Mutational analysis of a minibinder designed against PtsN

The target was the PTS IIA-like nitrogen-regulatory protein PtsN from Sediminispirochaeta.

Target sequence: MVTLCRLIGKNGICQLSKTNKSQAILELISHARQFANKPWADDFYCEVMRKELLQSTGLGKGIAVAHGTCQGIDQVYVALGISQEGIEYDAIDSQPVHLLFLVANPPETQLEYLSALSTLVRLLRNDSFREKIMHCVTAEQVYLLFKQRGCTIPIRT

Starting minibinder sequence: DLRRVRRLVEEFVEVFDRPPEELEEALDEYFDEHEEAIERVARRDPDYPRPLVRLYQFQTAAYLYFLIRDHPEAAEPLKRILREIAREILRDL

Predicted starting complex, target first:
């Protein structure tokens, strides 16, 4: 079992400046330290974008949770990009995305991915929690918000 | 045992038919109180981890429904998906 805040980590939380969907996803991959310079990063980006063309992962209420499964990914990784301006994401409610989550997972970890997704959606449905994230100035403040929730995910690393 | 897991999933279906303001709290209570028991039973199932995969799919769909329920065109398909997942869980048990 691993806490959600540890999966994200302080170095997985980034402010985003790009407002185009594909550019924002690439910006987050490039700046989240758990994703940046990984040998699977390009494959992960391609897999995420292939899925986004089939159906947007913009869930509404300013949230997107995109994911990719690729050979070479060695464990579950989670990144959070925060966009004050909003990303043109084609979300289900036609609103910009302000909280972009990326989940990268190995092929054999469907249970772990689904648990992470379920936990994220459960936390993010709360309007107050989303607003608190948006008002944070630093990645440390955001990390502490997730730490205070103490949610765990069945990840075997 | 399978009868216990079946009963818990049947509670999910009943909870889903309650007024919306009660349903979200009931789902939170359900997952907080029963998840470990369901996981223990699911680990014994010869189809493991499929019963847990279905449980997490149901949980995700339910929370997504509560997130977007003010958009009926998007929310109503999720209700149908939730019912289908619940039926599959009950049938497999």
């Amino acid at each position: 079992m691993v806490t959600l805040c540890r999966l994200i980590g302080k170095n997985g939380i980034c402010q985003l400046s790009k407002t185009n969907k594909s550019q924002a996803i690439l910006e987050l991959i490039s700046h989240a330290r758990q994703f940046a310079n990984k040998p699977w990063a390009d494959d992960f980006y391609c897999e995420v974008m292939r899925k986004e063309l089939l159906q947007s992962t913009g869930l509404g209420k300013g949230i997107a949770v995109a994911h990719g499964t690729c050979q070479g990914i060695d464990q579950v990784y989670v990144a959070l990009g925060i966009s004050q301006e909003g990303i043109e994401y084609d979300a289900i409610d036609s609103q910009p995305v302000h909280l972009l989550f990326l989940v990268a997972n190995p092929p054999e970890t469907q249970l772990e991915y689904l648990s992470a997704l379920s936990t994220l959606v459960r936390l993010l449905r709360n309007d107050s929690f989303r607003e608190k994230i948006m008002h944070c100035v630093t990645a440390e403040q955001v990390y502490l918000l997730f730490k205070q929730r103490g949610c765990t995910i069945p990840i075997r690393t | 045992d399978l009868r216990r897991v079946r009963r818990l999933v049947e509670e999910f279906v009943e909870v889903f038919d309650r007024p919306p303001e009660e349903l979200e709290e009931a789902l939170d209570e359900y997952f907080d109180e029963h998840e470990e028991a369901i996981e223990r039973v699911a680990r014994r199932d010869p189809d493991y981890p499929r019963p847990l995969v279905r449980l997490y799919q149901f949980q995700t769909a339910a929370y997504l429904y509560f997130l977007i329920r003010d958009h009926p065109e998007a929310a109503e398909p999720l209700k149908r998906i939730l019912r289908e997942i619940a039926r599959e869980i009950l049938r497999d048990l």

All structures and binding outcomes described here were computed rather than measured.

The first variant, E24F/D28L/L52A, ranked worse than its parent, the starting design. In the parent, E24 and D28 on binder helix 2 formed salt bridges with target R125, while L52 on helix 3 packed against target L111. The variant could not be placed reliably on the target. Removing both charges and shortening the leucine may have cost electrostatic and hydrophobic contact together, but the individual effects were not separated.

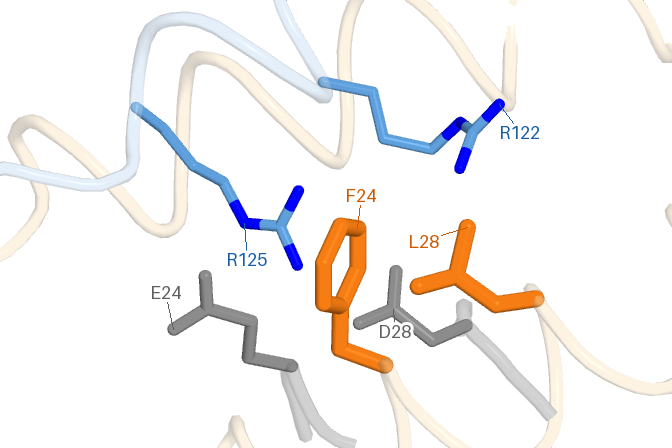
D28L and E24F laid onto the parent's pose near target R122 and R125, with old side chains in gray, new ones in orange and target residues in blue. Here and below, any dashes link polar atoms that lie close in one sampled model; some don't hold up in repeat predictions, and the text doesn't count them.

Predicted binding was weaker with L64F/L67K. Both parent leucines lay on helix 3, with L64 against target L59 and V121, and L67 against target L59, K61, I63 and R125. No dependable pose emerged for the variant. Phenylalanine may have crowded the site, and lysine may have been repelled by the target's K61 and R125.

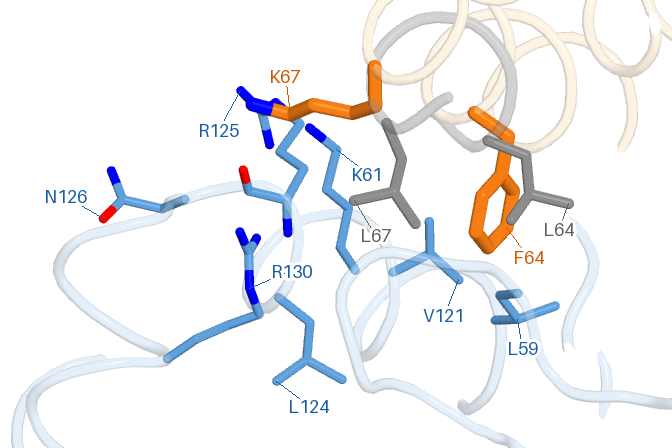
L67K and L64F superimposed on the parent's pose, with target residues including L59, K61, V121 and R125.

E24Q/V53S underperformed in silico. Glutamine removed the charge that had paired binder E24 with target R125, and serine replaced a helix 3 valine that had rested on target L114. The modelled binding mode was uncertain, although a small polar side chain would be expected to cover a leucine poorly.

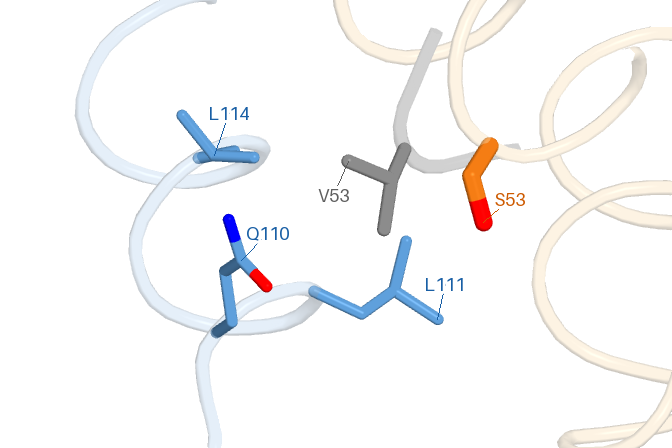
V53S overlaid on the parent's pose beside target Q110, L111 and L114.

I68N ranked about level with the parent. On binder helix 3, I68 had packed against I92 in a target loop. Asparagine kept that contact and added a hydrogen bond to the backbone of target L59, perhaps offsetting the loss of hydrophobic surface. The starting design remained the parent.

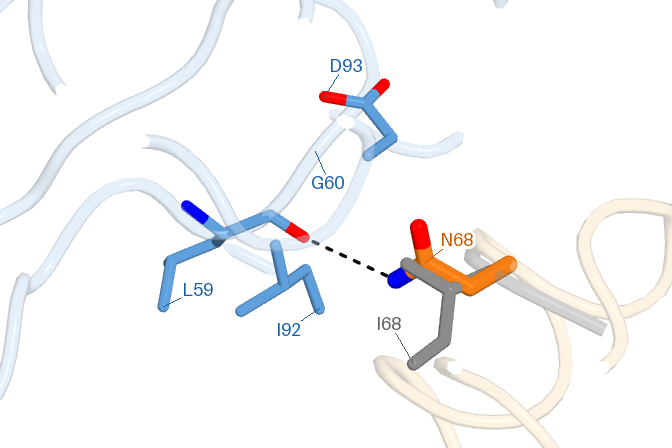
I68N near target L59, G60, I92 and D93.

The D92E variant was predicted to bind worse. Binder D92, on helix 4, had made no persistent contact with the target, and the variant gave no trustworthy pose. The contacts did not explain the effect of this conservative mutation.

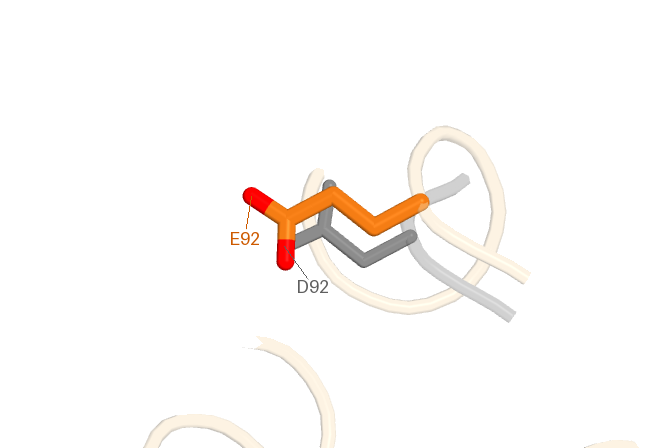
D92E laid onto the parent's pose, with no target residue near enough to be drawn.

D28E/L67M/I68N outperformed the starting design in silico and became the parent. Binder M67 lay against target L59, K61 and R125, and N68 again formed a hydrogen bond to the target L59 backbone. E28 only grazed target R125, and binder E24 also lost contact with that arginine, while binder F31 came to rest against it. The original salt bridges were therefore dispensable in this background. Flexible, uncharged methionine may have suited the long side chains of target K61 and R125. Since I68N alone had made little difference, the gain probably required at least one of the other mutations.

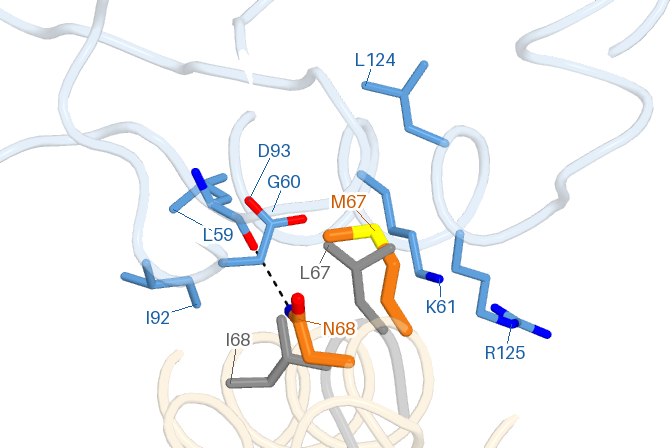
L67M and I68N among target residues including L59, K61, I92 and R125.

Y63N left predicted binding essentially unchanged and was not retained. The tyrosine, on binder helix 3, had packed against target S118, V121, R122 and R125. Asparagine lost the S118 contact, kept the others and formed a hydrogen bond to R125, suggesting that a polar interaction could substitute for the aromatic ring.

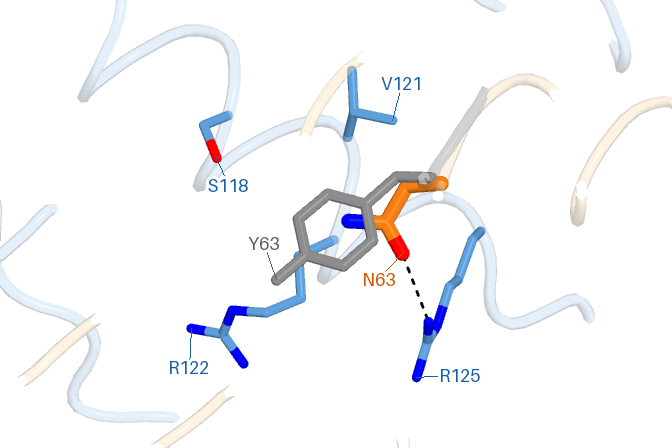
Y63N facing target S118, V121, R122 and R125.

With Q57R, predicted binding was stronger, and the mutation was carried forward. Both glutamine and arginine at this helix 3 position packed against target L114. The longer arginine may have covered the leucine more fully, but no new contact accounted for the improvement.

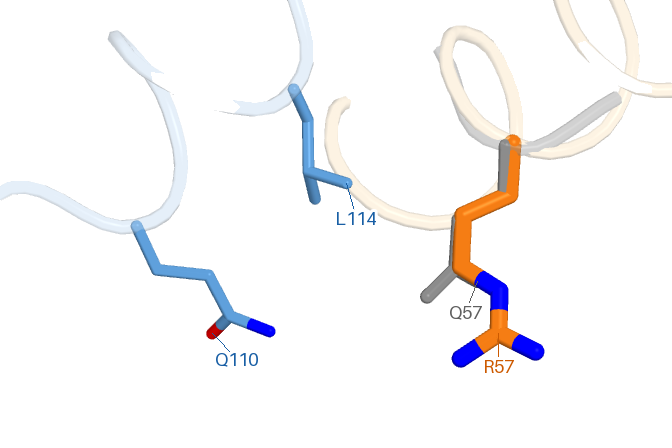
Q57R beside target Q110 and L114.

A42M/E73R ranked far worse than the parent. Neither A42 on binder helix 2 nor E73 on helix 4 had consistently touched the target, and the variant's placement was unreliable. The added bulk or the charge reversal may have acted indirectly, but the contacts offered no explanation.

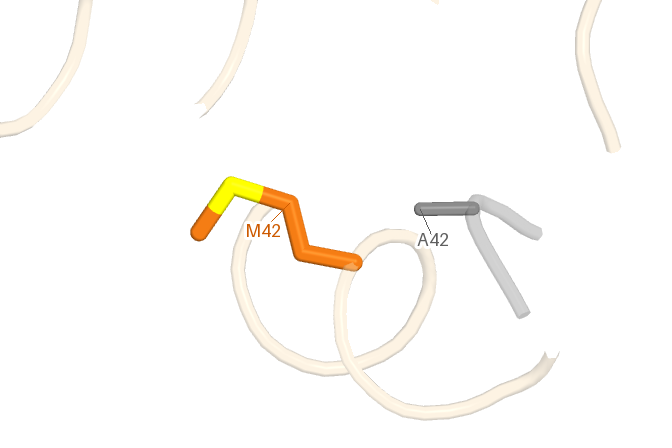
A42M superimposed on the parent's pose, with no target residue within drawing range.

T60I/F66I was predicted to bind better and became the parent. Both mutations lay on binder helix 3. T60 had packed only on target L117, whereas I60 reached L114, L117 and S118, and position 66 had no lasting target contact before or after. Elsewhere, binder E24 regained contact with target R125, and binder Y63 lost contact with target V121. Fuller hydrophobic coverage of the target's leucines by I60 was a plausible cause, although neither mutation was tested alone.

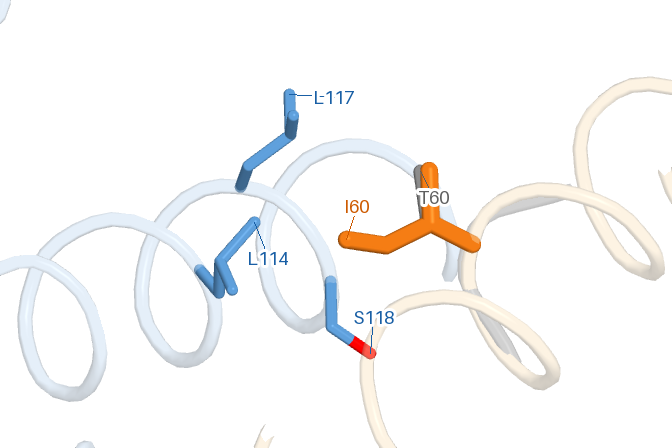
T60I against target L114, L117 and S118.

P49F/Q59A/E73R underperformed by a wide margin in silico. On binder helix 3, P49 had only brushed target L111, while Q59 had formed a hydrogen bond to target S118 that alanine could not supply. The variant had no reliable pose. E73R had also been present in the poorly ranked A42M/E73R, which made it a suspect without establishing it as the cause.

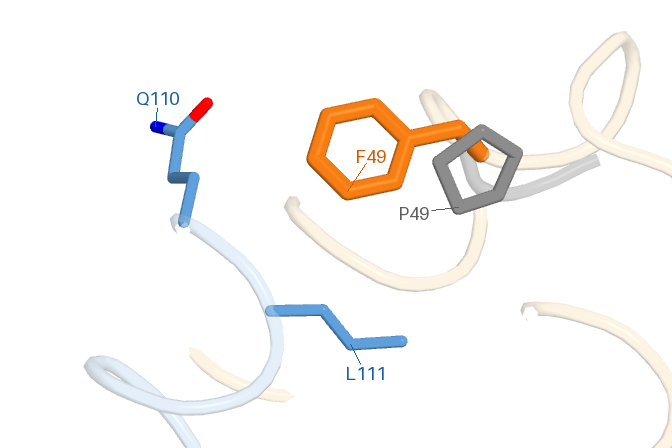
P49F near target Q110 and L111.

Predicted binding was far stronger for E39F/P49M/Y63E, which became the parent. On binder helix 2, E39 had made no stable target contact, but F39 packed against target L111, E112, S115 and P154. Binder M49 rested on target L111, while binder L52 lost that contact. Binder E63 packed against target V121 and R122 and formed a salt bridge with R125, where tyrosine had only packed.

Other helix 2 residues also became engaged. Binder E35 formed a hydrogen bond to target S115, and binder R43 made a salt bridge with target E112 and a hydrogen bond to the target P154 backbone, although binder D32 lost a salt bridge with target R122. The aromatic ring may have anchored this part of the helix while the glutamate complemented the target's arginines, but this variant alone could not apportion the gain.

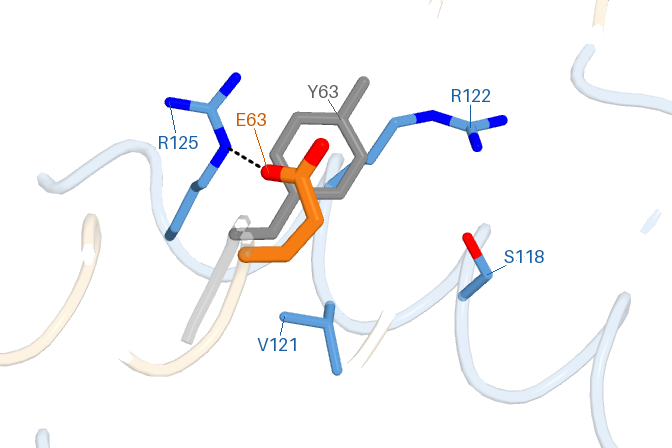
Y63E with target S118, V121, R122 and R125.

E63N ranked worse than the parent. Binder N63 packed against target V121, R122 and R125, but a hydrogen bond replaced the salt bridge to R125. Binder E28 gained a salt bridge with target R122 and binder L52 returned to target L111, while the binder's E24, R43 and I60 lost contacts with target R125, P154 and L114, respectively. Together with the earlier equivalence of asparagine and tyrosine, this suggested that negative charge was the valuable property at binder position 63.

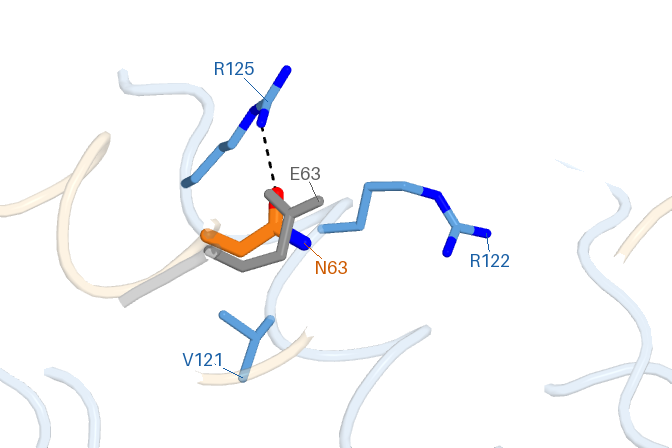
E63N opposite target V121, R122 and R125.

F39E/E63N was predicted to bind far worse than the parent. Binder N63 again made a hydrogen bond to target R125 in place of the salt bridge, and binder E39 kept none of the phenylalanine's packing. Binder E35 exchanged its hydrogen bond to target S115 for a salt bridge with R122, and binder E24 lost target R125. The larger decline than with E63N alone pointed to a contribution from F39, presumably because glutamate neither covered target L111 and P154 nor suited the acidic target E112.

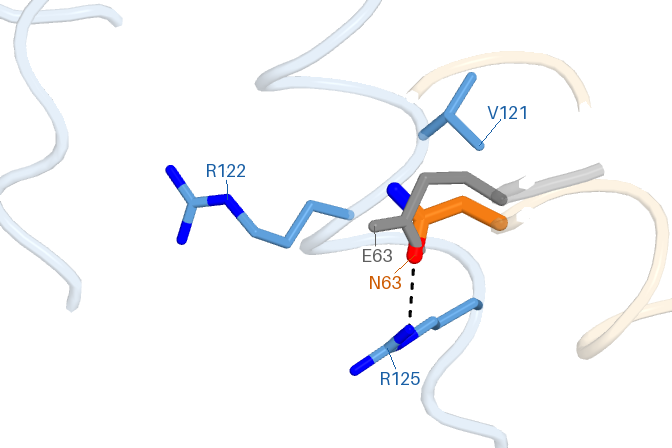
E63N in the F39E/E63N variant, near target V121, R122 and R125.

F39R/R43K/Q59K also ranked far below the parent. Of the phenylalanine's contacts, binder R39 kept only target P154. Binder K43 lost the arginine's salt bridge to target E112 and hydrogen bond to the P154 backbone, and binder K59 scarcely reached target S118. Binder E63 gained a hydrogen bond to S118 but lost its salt bridge with target R125. Both charged replacements for F39 had thus reduced packing, although the accompanying mutations here prevented assigning the decline to one position.

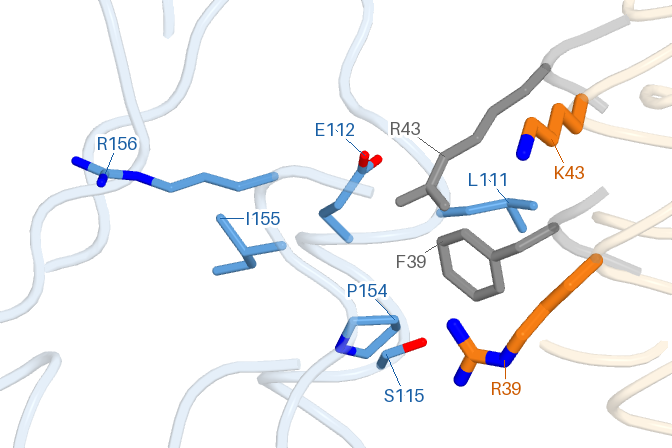
F39R and R43K near target L111, E112, S115, P154, I155 and R156.

The best design overall was the E39F/P49M/Y63E variant, which also carried D28E/L67M/I68N, Q57R and T60I/F66I. It ranked far better than the starting design, and its interface was modelled with confidence.

Final minibinder sequence: DLRRVRRLVEEFVEVFDRPPEELEEALEEYFDEHEEAIFRVARRDPDYMRPLVRLYRFQIAAELYIMNRDHPEAAEPLKRILREIAREILRDL

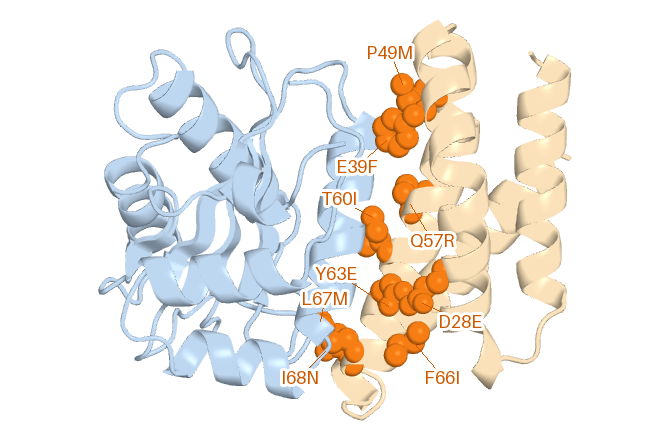
The final complex, with the target in pale blue, the binder in pale orange and side chains that differ from the starting design as orange spheres.

Overall, the predictions favored hydrophobic coverage of target L111, L114, L117 and V121, supplied by binder M49, V53, Y56, I60 and L64 on helix 3. They favored extending this surface with an aromatic residue at binder position 39, against target L111 and P154, and placing an acidic residue at binder position 63 to pair with target R125. Arginine was preferred to glutamine at binder position 57, and uncharged M67 was accommodated against target L59 and K61.

The best model surrounded this core with polar pairings that were not individually shown to be necessary: binder R43 with target E112, E35 with S115, Q59 with S118, N68 with the L59 backbone, D70 with K61 and E24 with R125. The predictions most clearly disfavored replacing binder F39 with glutamate or neutralizing binder E63. Combinations containing R39, S53, K67 or R73 on the binder also fared poorly, as did D92E alone, so even mutations away from the interface could not be assumed harmless.